A proline in one of the target's helices lies amid a patch of nonpolar side chains, with lysines around the edges. This is the binding site on a DUF5667 domain-containing protein, and the binder is a helical miniprotein of 68 residues.

Target sequence: MSSQLKFYNSPKVSERKFYIGERILPDHVFYPLLMIADKIILKVSTGNRKIYVKIRLADDRLYSAEMLLEKNQEGLALSTMTKSQKYLITAAQDFLGSSTKSDLVRKDLLIALEDNMTELEKCQKEFKNIDANPINDLLIESSVLIGQIKD

Starting binder sequence: NFLADLANFLFKLADWVFGDDDQEDFEVFMEFLFFVFDFLGFDEFPELMEEAREEREERREERREERQ

Modelled complex:
């Protein structure tokens, strides 16, 4: 019998949980408020500020994914890991498309990309029930972008 | 009328924030709004939500046609 890879999306409201803690994770009933707040911040950010906001959001999502793995919520963790790296991929694309390329931003972005990729590789090994291979495409894309940013 | 005005404002905010590219996240937020307004007992919300979705889809289709 063949197995099919499952793609996990954000849970519906009926599947979300209410709890009190230090962080609103993607499984939280109030997560949509955090999500729209982050999107508003991105929408009003421009230039290098937007790149740094994306770096911060990527770091935040990675930390949340690690907590979700500790809670044994692998589907949501995979989705959150994907969002984390995609923030950095789009930050890299923003940098490459910029008319003014700051050496400081280049350095910070490269560090963020490489560190996030290293942590994602570690997180992939923690999956027990679902296949984390979809992350590999993002790692490959990120490696290409790192090469382009260094040039 | 206040709840209707609030709902319509939130629909416009979500449309602006998520744009064309974050349809999944847009739907997550719309489902959250449904939960909130249902909790508040606002029976008109489902109709307003459907109207907002239709208007958004019309705007997305117009933008697709302009790009072609």
């Amino acid at each position: 019998m063949s197995s099919q890879l499952k793609f996990y999306n954000s849970p519906k409201v009926s599947e979300r949980k209410f709890y009190i803690g230090e962080r609103i994770l993607p499984d939280h009933v109030f997560y949509p408020l955090l999500m729209i707040a982050d999107k508003i911040i991105l929408k009003v950010s421009t230039g290098n500020r937007k790149i740094y906001v994306k770096i911060r959001l990527a770091d935040d999502r990675l930390y949340s994914a690690e907590m979700l793995l500790e809670k044994n919520q692998e589907g949501l963790a995979l989705s959150t890991m994907t969002k984390s790296q995609k923030y950095l991929i789009t930050a890299a694309q923003d940098f490459l498309g910029s008319s003014t390329k700051s050496d400081l931003v280049r350095k910070d972005l490269l560090i963020a990309l490489e560190d996030n990729m290293t942590e994602l590789e570690k997180c992939q090994k923690e999956f027990k029930n679902i296949d984390a291979n979809p992350i590999n495409d993002l790692l490959i894309e990120s490696s290409v972008l790192i090469g382009q940013i260094k040039d | 009328n206040f709840l209707a005005d609030l709902a319509n404002f939130l629909f416009k905010l979500a449309d602006w924030v998520f744009g064309d590219d974050d349809q999944e996240d847009f739907e997550v937020f719309m489902e959250f709004l449904f939960f909130v307004f249902d909790f508040l007992g606002f029976d008109e919300f489902p109709e307003l939500m459907e109207e907002a979705r239709e208007e958004r889809e019309e705007r997305r289709e117009e933008r697709r046609e302009e790009r072609q």

All structures and binding effects here are computed estimates, untested by experiment.

At the start, the binder's first helix sets L13, W16 and V17 against the target stretch from I36 to K43. Its second helix brings V28, F29 and F32 around the proline, target P32, while binder D22 and D25 pair with target lysines. Each candidate adds mutations to the best design so far and is compared with it. Only improvements are carried forward.

Would V28T/E31V/F35L tighten or loosen the grip on the target?

Result: Loosen it greatly, the prediction says. Beforehand, binder V28 rests on target P32 and M35, binder E31 grazes target K12 and V13, and binder F35 meets target V13. The candidate cannot be placed reliably on the target, and the blame cannot be assigned to any one mutation.

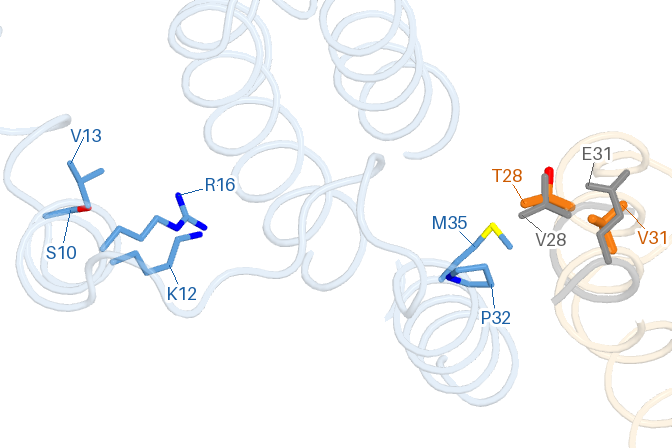
V28T and E31V near target K12, V13, P32 and M35, with old side chains gray, new ones orange and target residues blue. Here and below, any dashes link polar atoms that lie close in one sampled model; a bond that most other predictions lack is treated as absent in the text.

Does F29W reduce how well the binder holds on?

Result: No, the predicted hold becomes firmer, and F29W is kept. Tryptophan retains phenylalanine's contacts with target P32 and I36 and also reaches target L33, while binder D25 now nestles against target K39. The larger ring probably covers the nonpolar patch more fully.

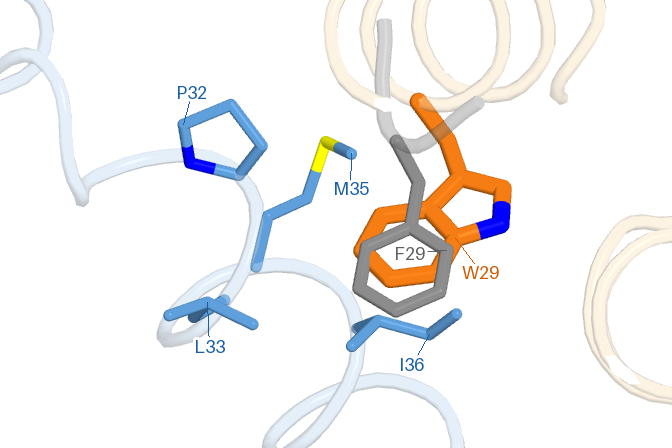
F29W beside target P32, L33, M35 and I36.

Does W29E leave binding unchanged?

Result: No, predicted binding goes down, so W29 stays. Glutamate touches target P32 and M35 but gives up L33 and I36, and binder D25 loses its packing and salt bridge with target K39. A charged side chain seems a poor substitute for a broad ring on this oily surface.

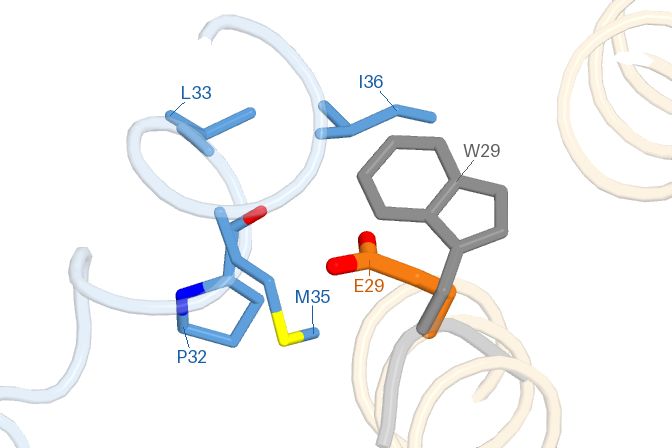
W29E beside target P32, L33, M35 and I36.

Does V28E cost us anything in binding?

Result: No cost; predicted binding holds, but without a gain V28 stays. Glutamate leaves target P32, keeps M35, touches Y31, hydrogen-bonds to S10 and forms salt bridges with R16 and K83, all on the target. These gains may only offset the lost proline contact and the cost of stripping water from a charge.

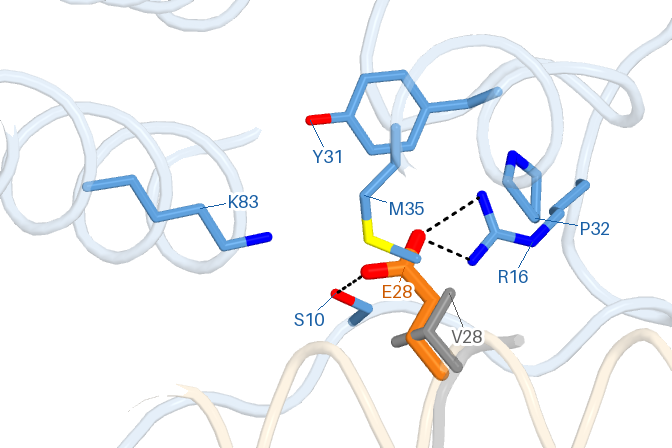
V28E among target S10, R16, Y31, P32, M35 and K83.

Would L13P tighten or loosen the grip?

Result: Loosen it sharply, in the model. Leucine lies against target I36 and I40, whereas proline makes no lasting contact. Proline also lacks the backbone hydrogen that a helix uses for bonding, so it may distort the binder's first helix.

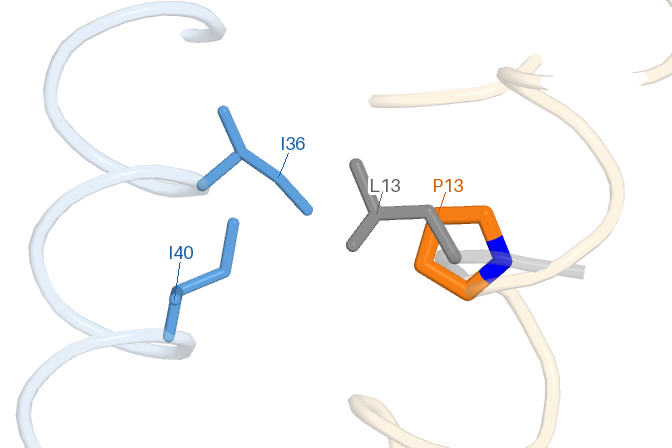
L13P with target I36 and I40.

Does E27Q/F32Y weaken the binder's hold?

Result: Yes, the predicted hold is much reduced. Binder position 27 has no steady contact either way, and tyrosine meets target P32 and L33 just as phenylalanine does. Binder D25 stops packing against target K39, but the contacts hardly explain so large a drop. Placing a hydroxyl near nonpolar residues is one possible cost.

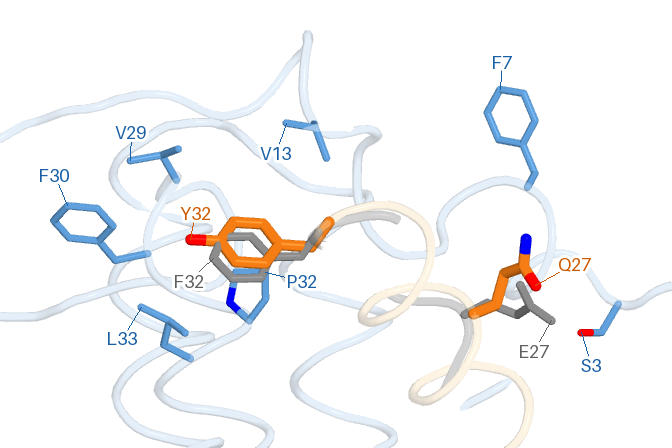
F32Y and E27Q with target residues including V13, F30, P32 and L33.

Is binding unchanged by F32R?

Result: No, computed binding falls steeply. Phenylalanine sits on target P32 and L33, and with arginine no dependable bound arrangement emerges. This part of the target probably offers little to compensate for burying a positive charge.

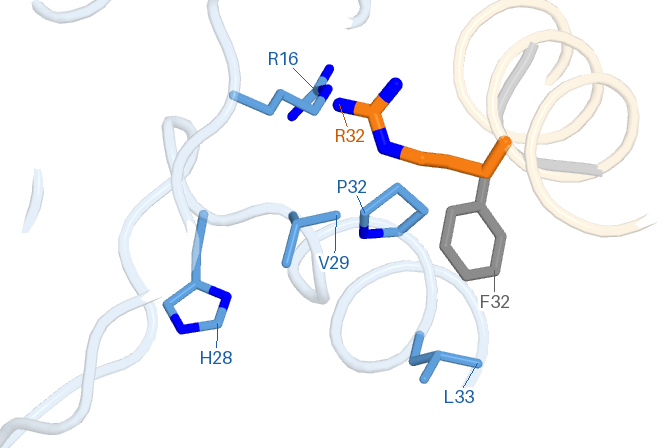
F32R overlaid on the earlier design's pose, near target R16, V29, P32 and L33.

Does W16S/D22E/E31L cost us any binding?

Result: Yes, a great deal of predicted binding is lost. In the best design so far, binder W16 lies against target K43 and V44, with a backbone hydrogen bond to K43. Binder D22 pairs with target K39, and binder E31 touches target K12. The candidate's placement is uncertain. Removing the large ring is a plausible cause, though it is not tested alone.

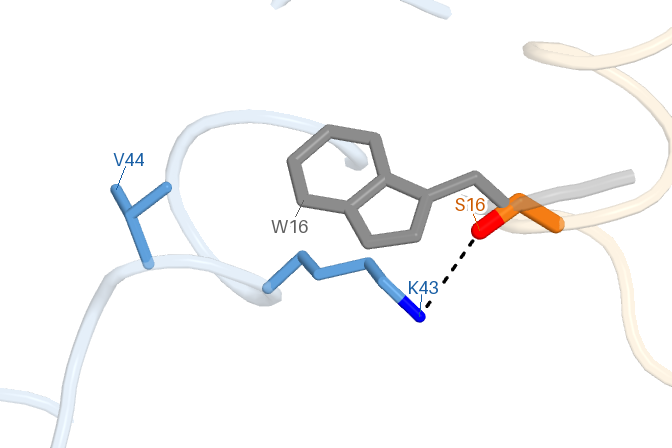
W16S beside target K43 and V44.

Would D25L/E27Y/W29I make the grip tighter or looser?

Result: Much looser, by prediction, with no trustworthy picture of the new contacts. The mutations remove the binder acid that pairs with target K39 and K83, along with the ring that covers target P32, L33 and I36. Either loss could matter, while binder E27 has no steady contact to lose.

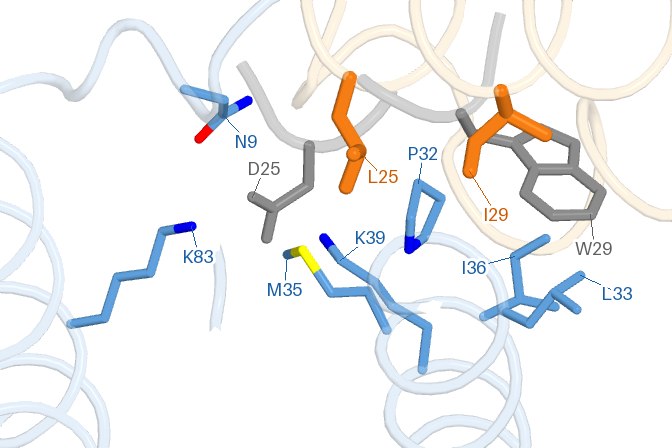
W29I and D25L with target P32, L33, M35, I36, K39 and K83.

Does F34Y reduce the hold on the target?

Result: No, the modeled hold is essentially unaffected, and F34Y is not kept. Neither ring engages the target steadily, which may be why the hydroxyl is tolerated. Binder D25 again loses its packing against target K39, suggesting that this contact matters little by itself.

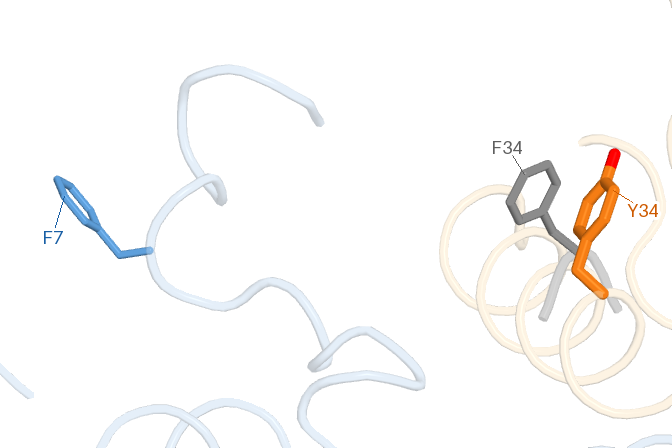
F34Y with target F7.

Does V17E/E27W leave binding as it is?

Result: No, predicted binding goes far down. Binder V17 tucks against target I36, K39 and I40, while binder E27 has no regular partner. The candidate finds no convincing position on the target. A charge forced against the isoleucines is a likely problem, although the added tryptophan may contribute.

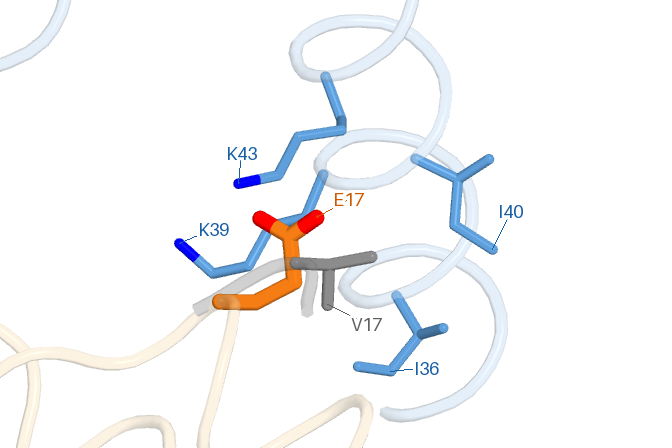
V17E among target I36, K39, I40 and K43.

Is there any cost in binding from G19D/E31D?

Result: No, it gains predicted binding, and both mutations are kept. In the binder's loop, G19 has no steady contact, but D19 forms a salt bridge with target K43. Shortening binder E31 to aspartate trades contact with target K12 for a hydrogen bond to the backbone of target V13. Either new polar link, or both, could account for the gain.

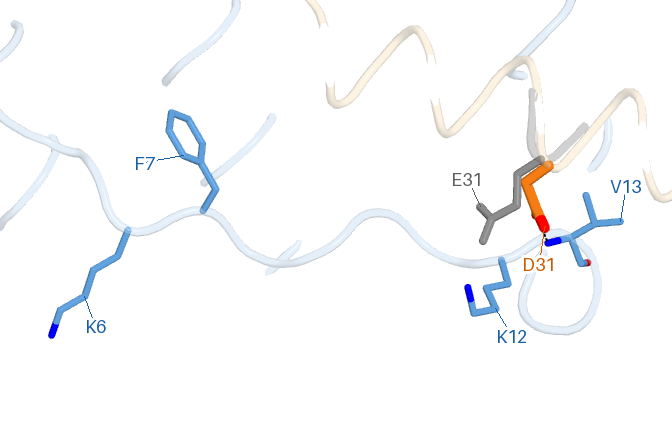
E31D near target K6, F7, K12 and V13.

Would K12E tighten or loosen the grip?

Result: Neither, likely; the prediction is about the same, and the candidate is set aside. Neither lysine nor glutamate at this spot on the binder's first helix stays in touch with the target, which may explain why reversing the charge does so little.

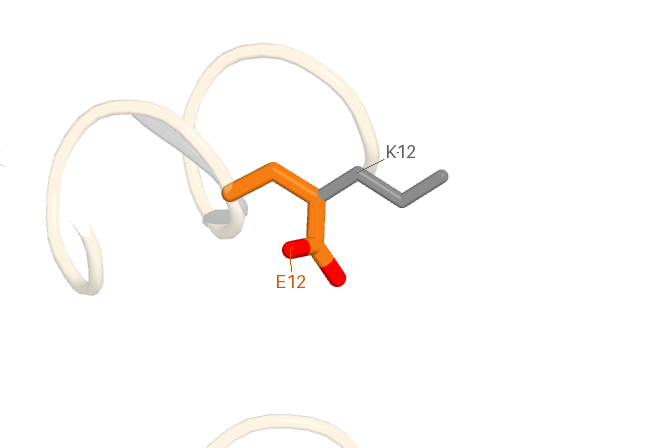
K12E on the binder, with no target residue close enough to draw.

Does K12E/D22E/F34E reduce how well the binder holds on?

Result: No, the computed hold becomes firmer, and this is now the best design so far. Binder E22 preserves the salt bridge that D22 makes with target K39, binder positions 12 and 34 remain without steady contacts, and binder D31 gains contact with target K12. Extra negative charge may suit this lysine-rich site. K12E alone makes little difference, so the credit goes to the combination.

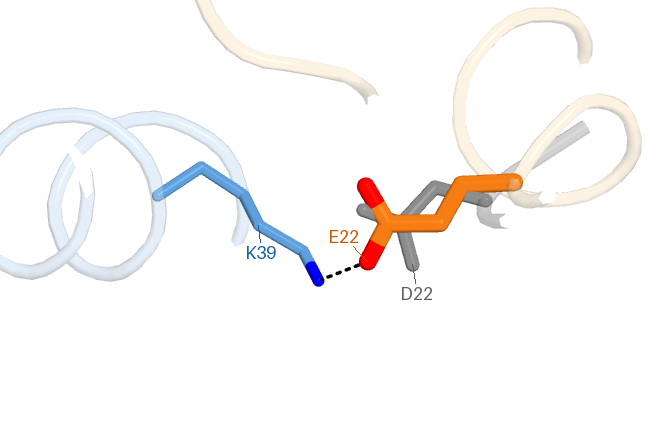
D22E beside target K39.

Does binding stay the same with L13V/F32Y?

Result: No, it is predicted to go down. The shorter valine loses leucine's contacts with target I36 and I40. Tyrosine keeps target P32 and L33 and adds target V13, while binder D31 slips away from target K12. Lost nonpolar packing may be responsible, but the tyrosine could share the blame.

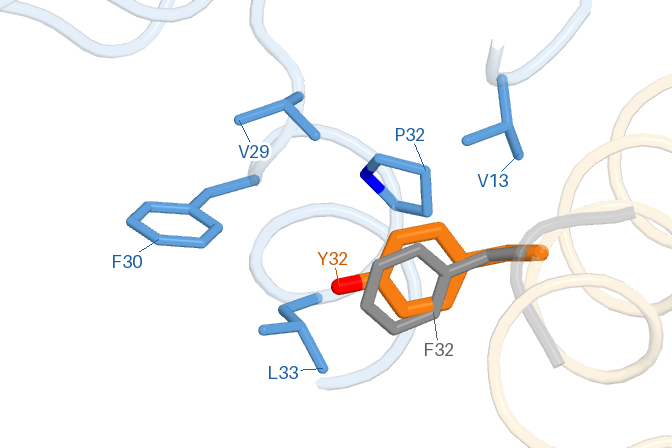
F32Y among target V13, V29, F30, P32 and L33.

Does E22F/E24S/D31R cost us anything in binding?

Result: Yes, the predicted loss is large, and the bound arrangement becomes uncertain. Beforehand, binder E22 pairs with target K39, binder E24 touches target N9, and binder D31 meets target K12 and hydrogen-bonds to the backbone of target V13. Removing these acids and adding an arginine probably spoils the charge match.

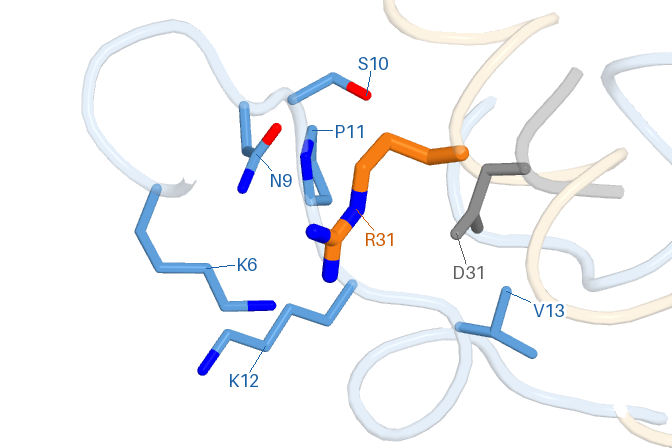
D31R near target K6, N9, K12 and V13.

Would W29V tighten the grip or loosen it?

Result: Loosen it, according to the model. Valine retains target I36 but loses tryptophan's contacts with target P32 and L33, and a new contact between binder F32 and target F30 does not make up for it. Being nonpolar is apparently not enough here, as reach also seems to count.

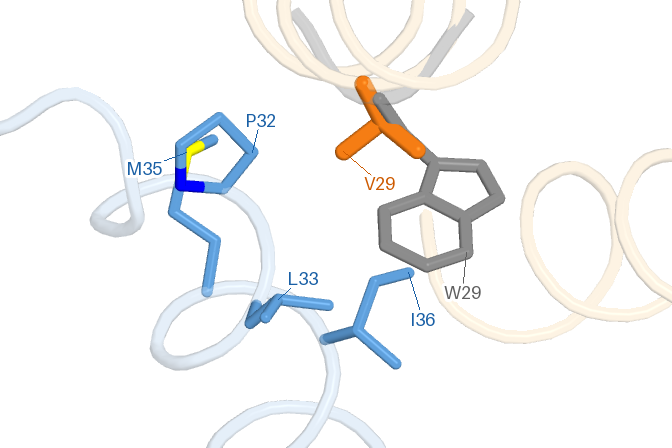
W29V beside target P32, L33, M35 and I36.

Does V28T/F39L/D43E lessen the binder's hold?

Result: No, the expected hold is about the same, and the mutations are not kept. Threonine, similar in shape to valine, preserves contact with target P32 and M35 and adds a hydrogen bond to target S10. Binder positions 39 and 43 have no steady contacts before or after. This tolerance hints that V28T is not the main trouble in V28T/E31V/F35L, although the surrounding design differs.

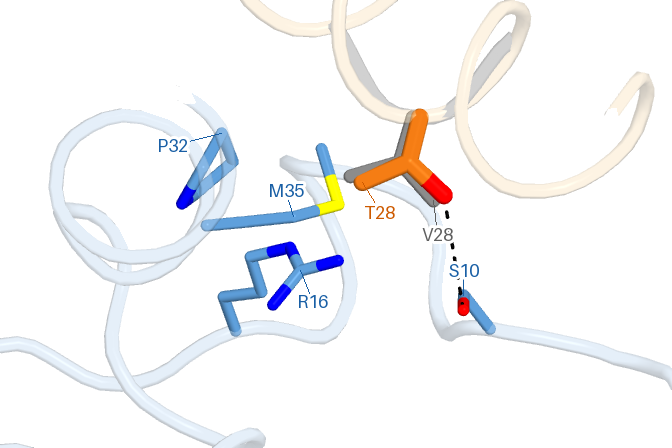
V28T with target S10, R16, P32 and M35.

Does N1S leave binding unchanged?

Result: Yes, predicted binding is practically unchanged, and N1 stays. At this tip of the binder chain, neither asparagine nor serine makes lasting contact with the target.

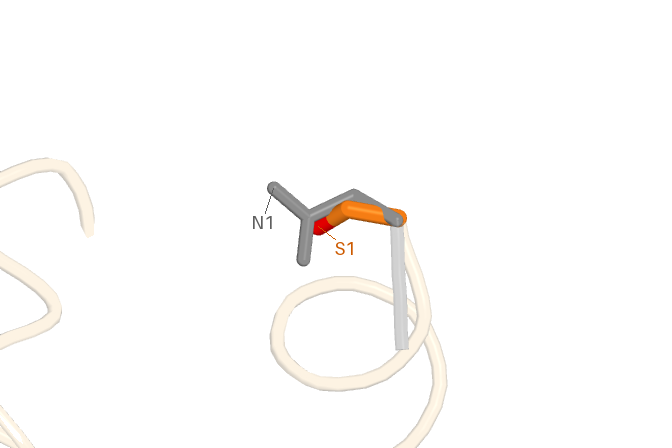
N1S on the binder, with no target residue near enough to show.

The best design overall carries K12E/G19D/D22E/F29W/E31D/F34E. It is predicted to bind far better than the starting design, and its interface is modeled with confidence.

Final binder sequence: NFLADLANFLFELADWVFDDDEQEDFEVWMDFLEFVFDFLGFDEFPELMEEAREEREERREERREERQ

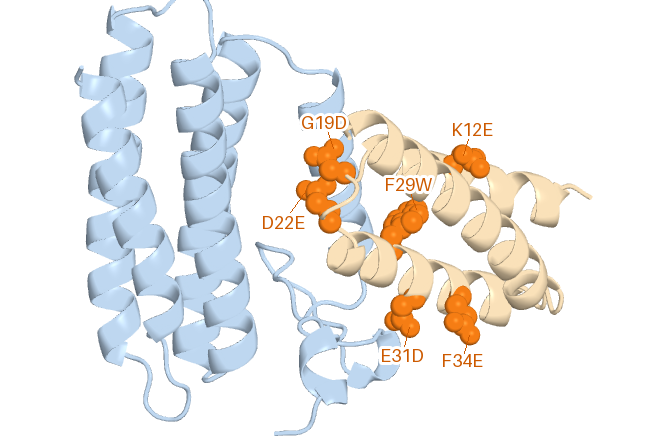
The whole final complex, with the target pale blue, the binder pale orange and side chains that differ from the start as orange spheres.

For this target, the predictions favor a nonpolar center bordered by acids. Binder L13, V17 and F18 together cover target M35, I36, K39 and I40, with binder W16 against target K43. On the second helix, binder W29 and F32 cover target P32 and L33, and binder F35 meets target V13. Tryptophan is the best residue tried at binder position 29, while position 28 tolerates threonine or glutamate in place of valine.

Around that center, the favored design pairs binder D19, E22 and D25 with target K43, K39 and K83, respectively, and binder D31 with the backbone of target V13. Support for these acids comes from combined mutations, so their individual worth is uncertain.

The predictions argue against proline at binder position 13, valine or glutamate at 29, and arginine at 32. With less certainty, because other mutations accompany them, they also disfavor shrinking binder L13 or W16, putting a charge at 17 or tyrosine at 32, and removing the acids that face the target's lysines.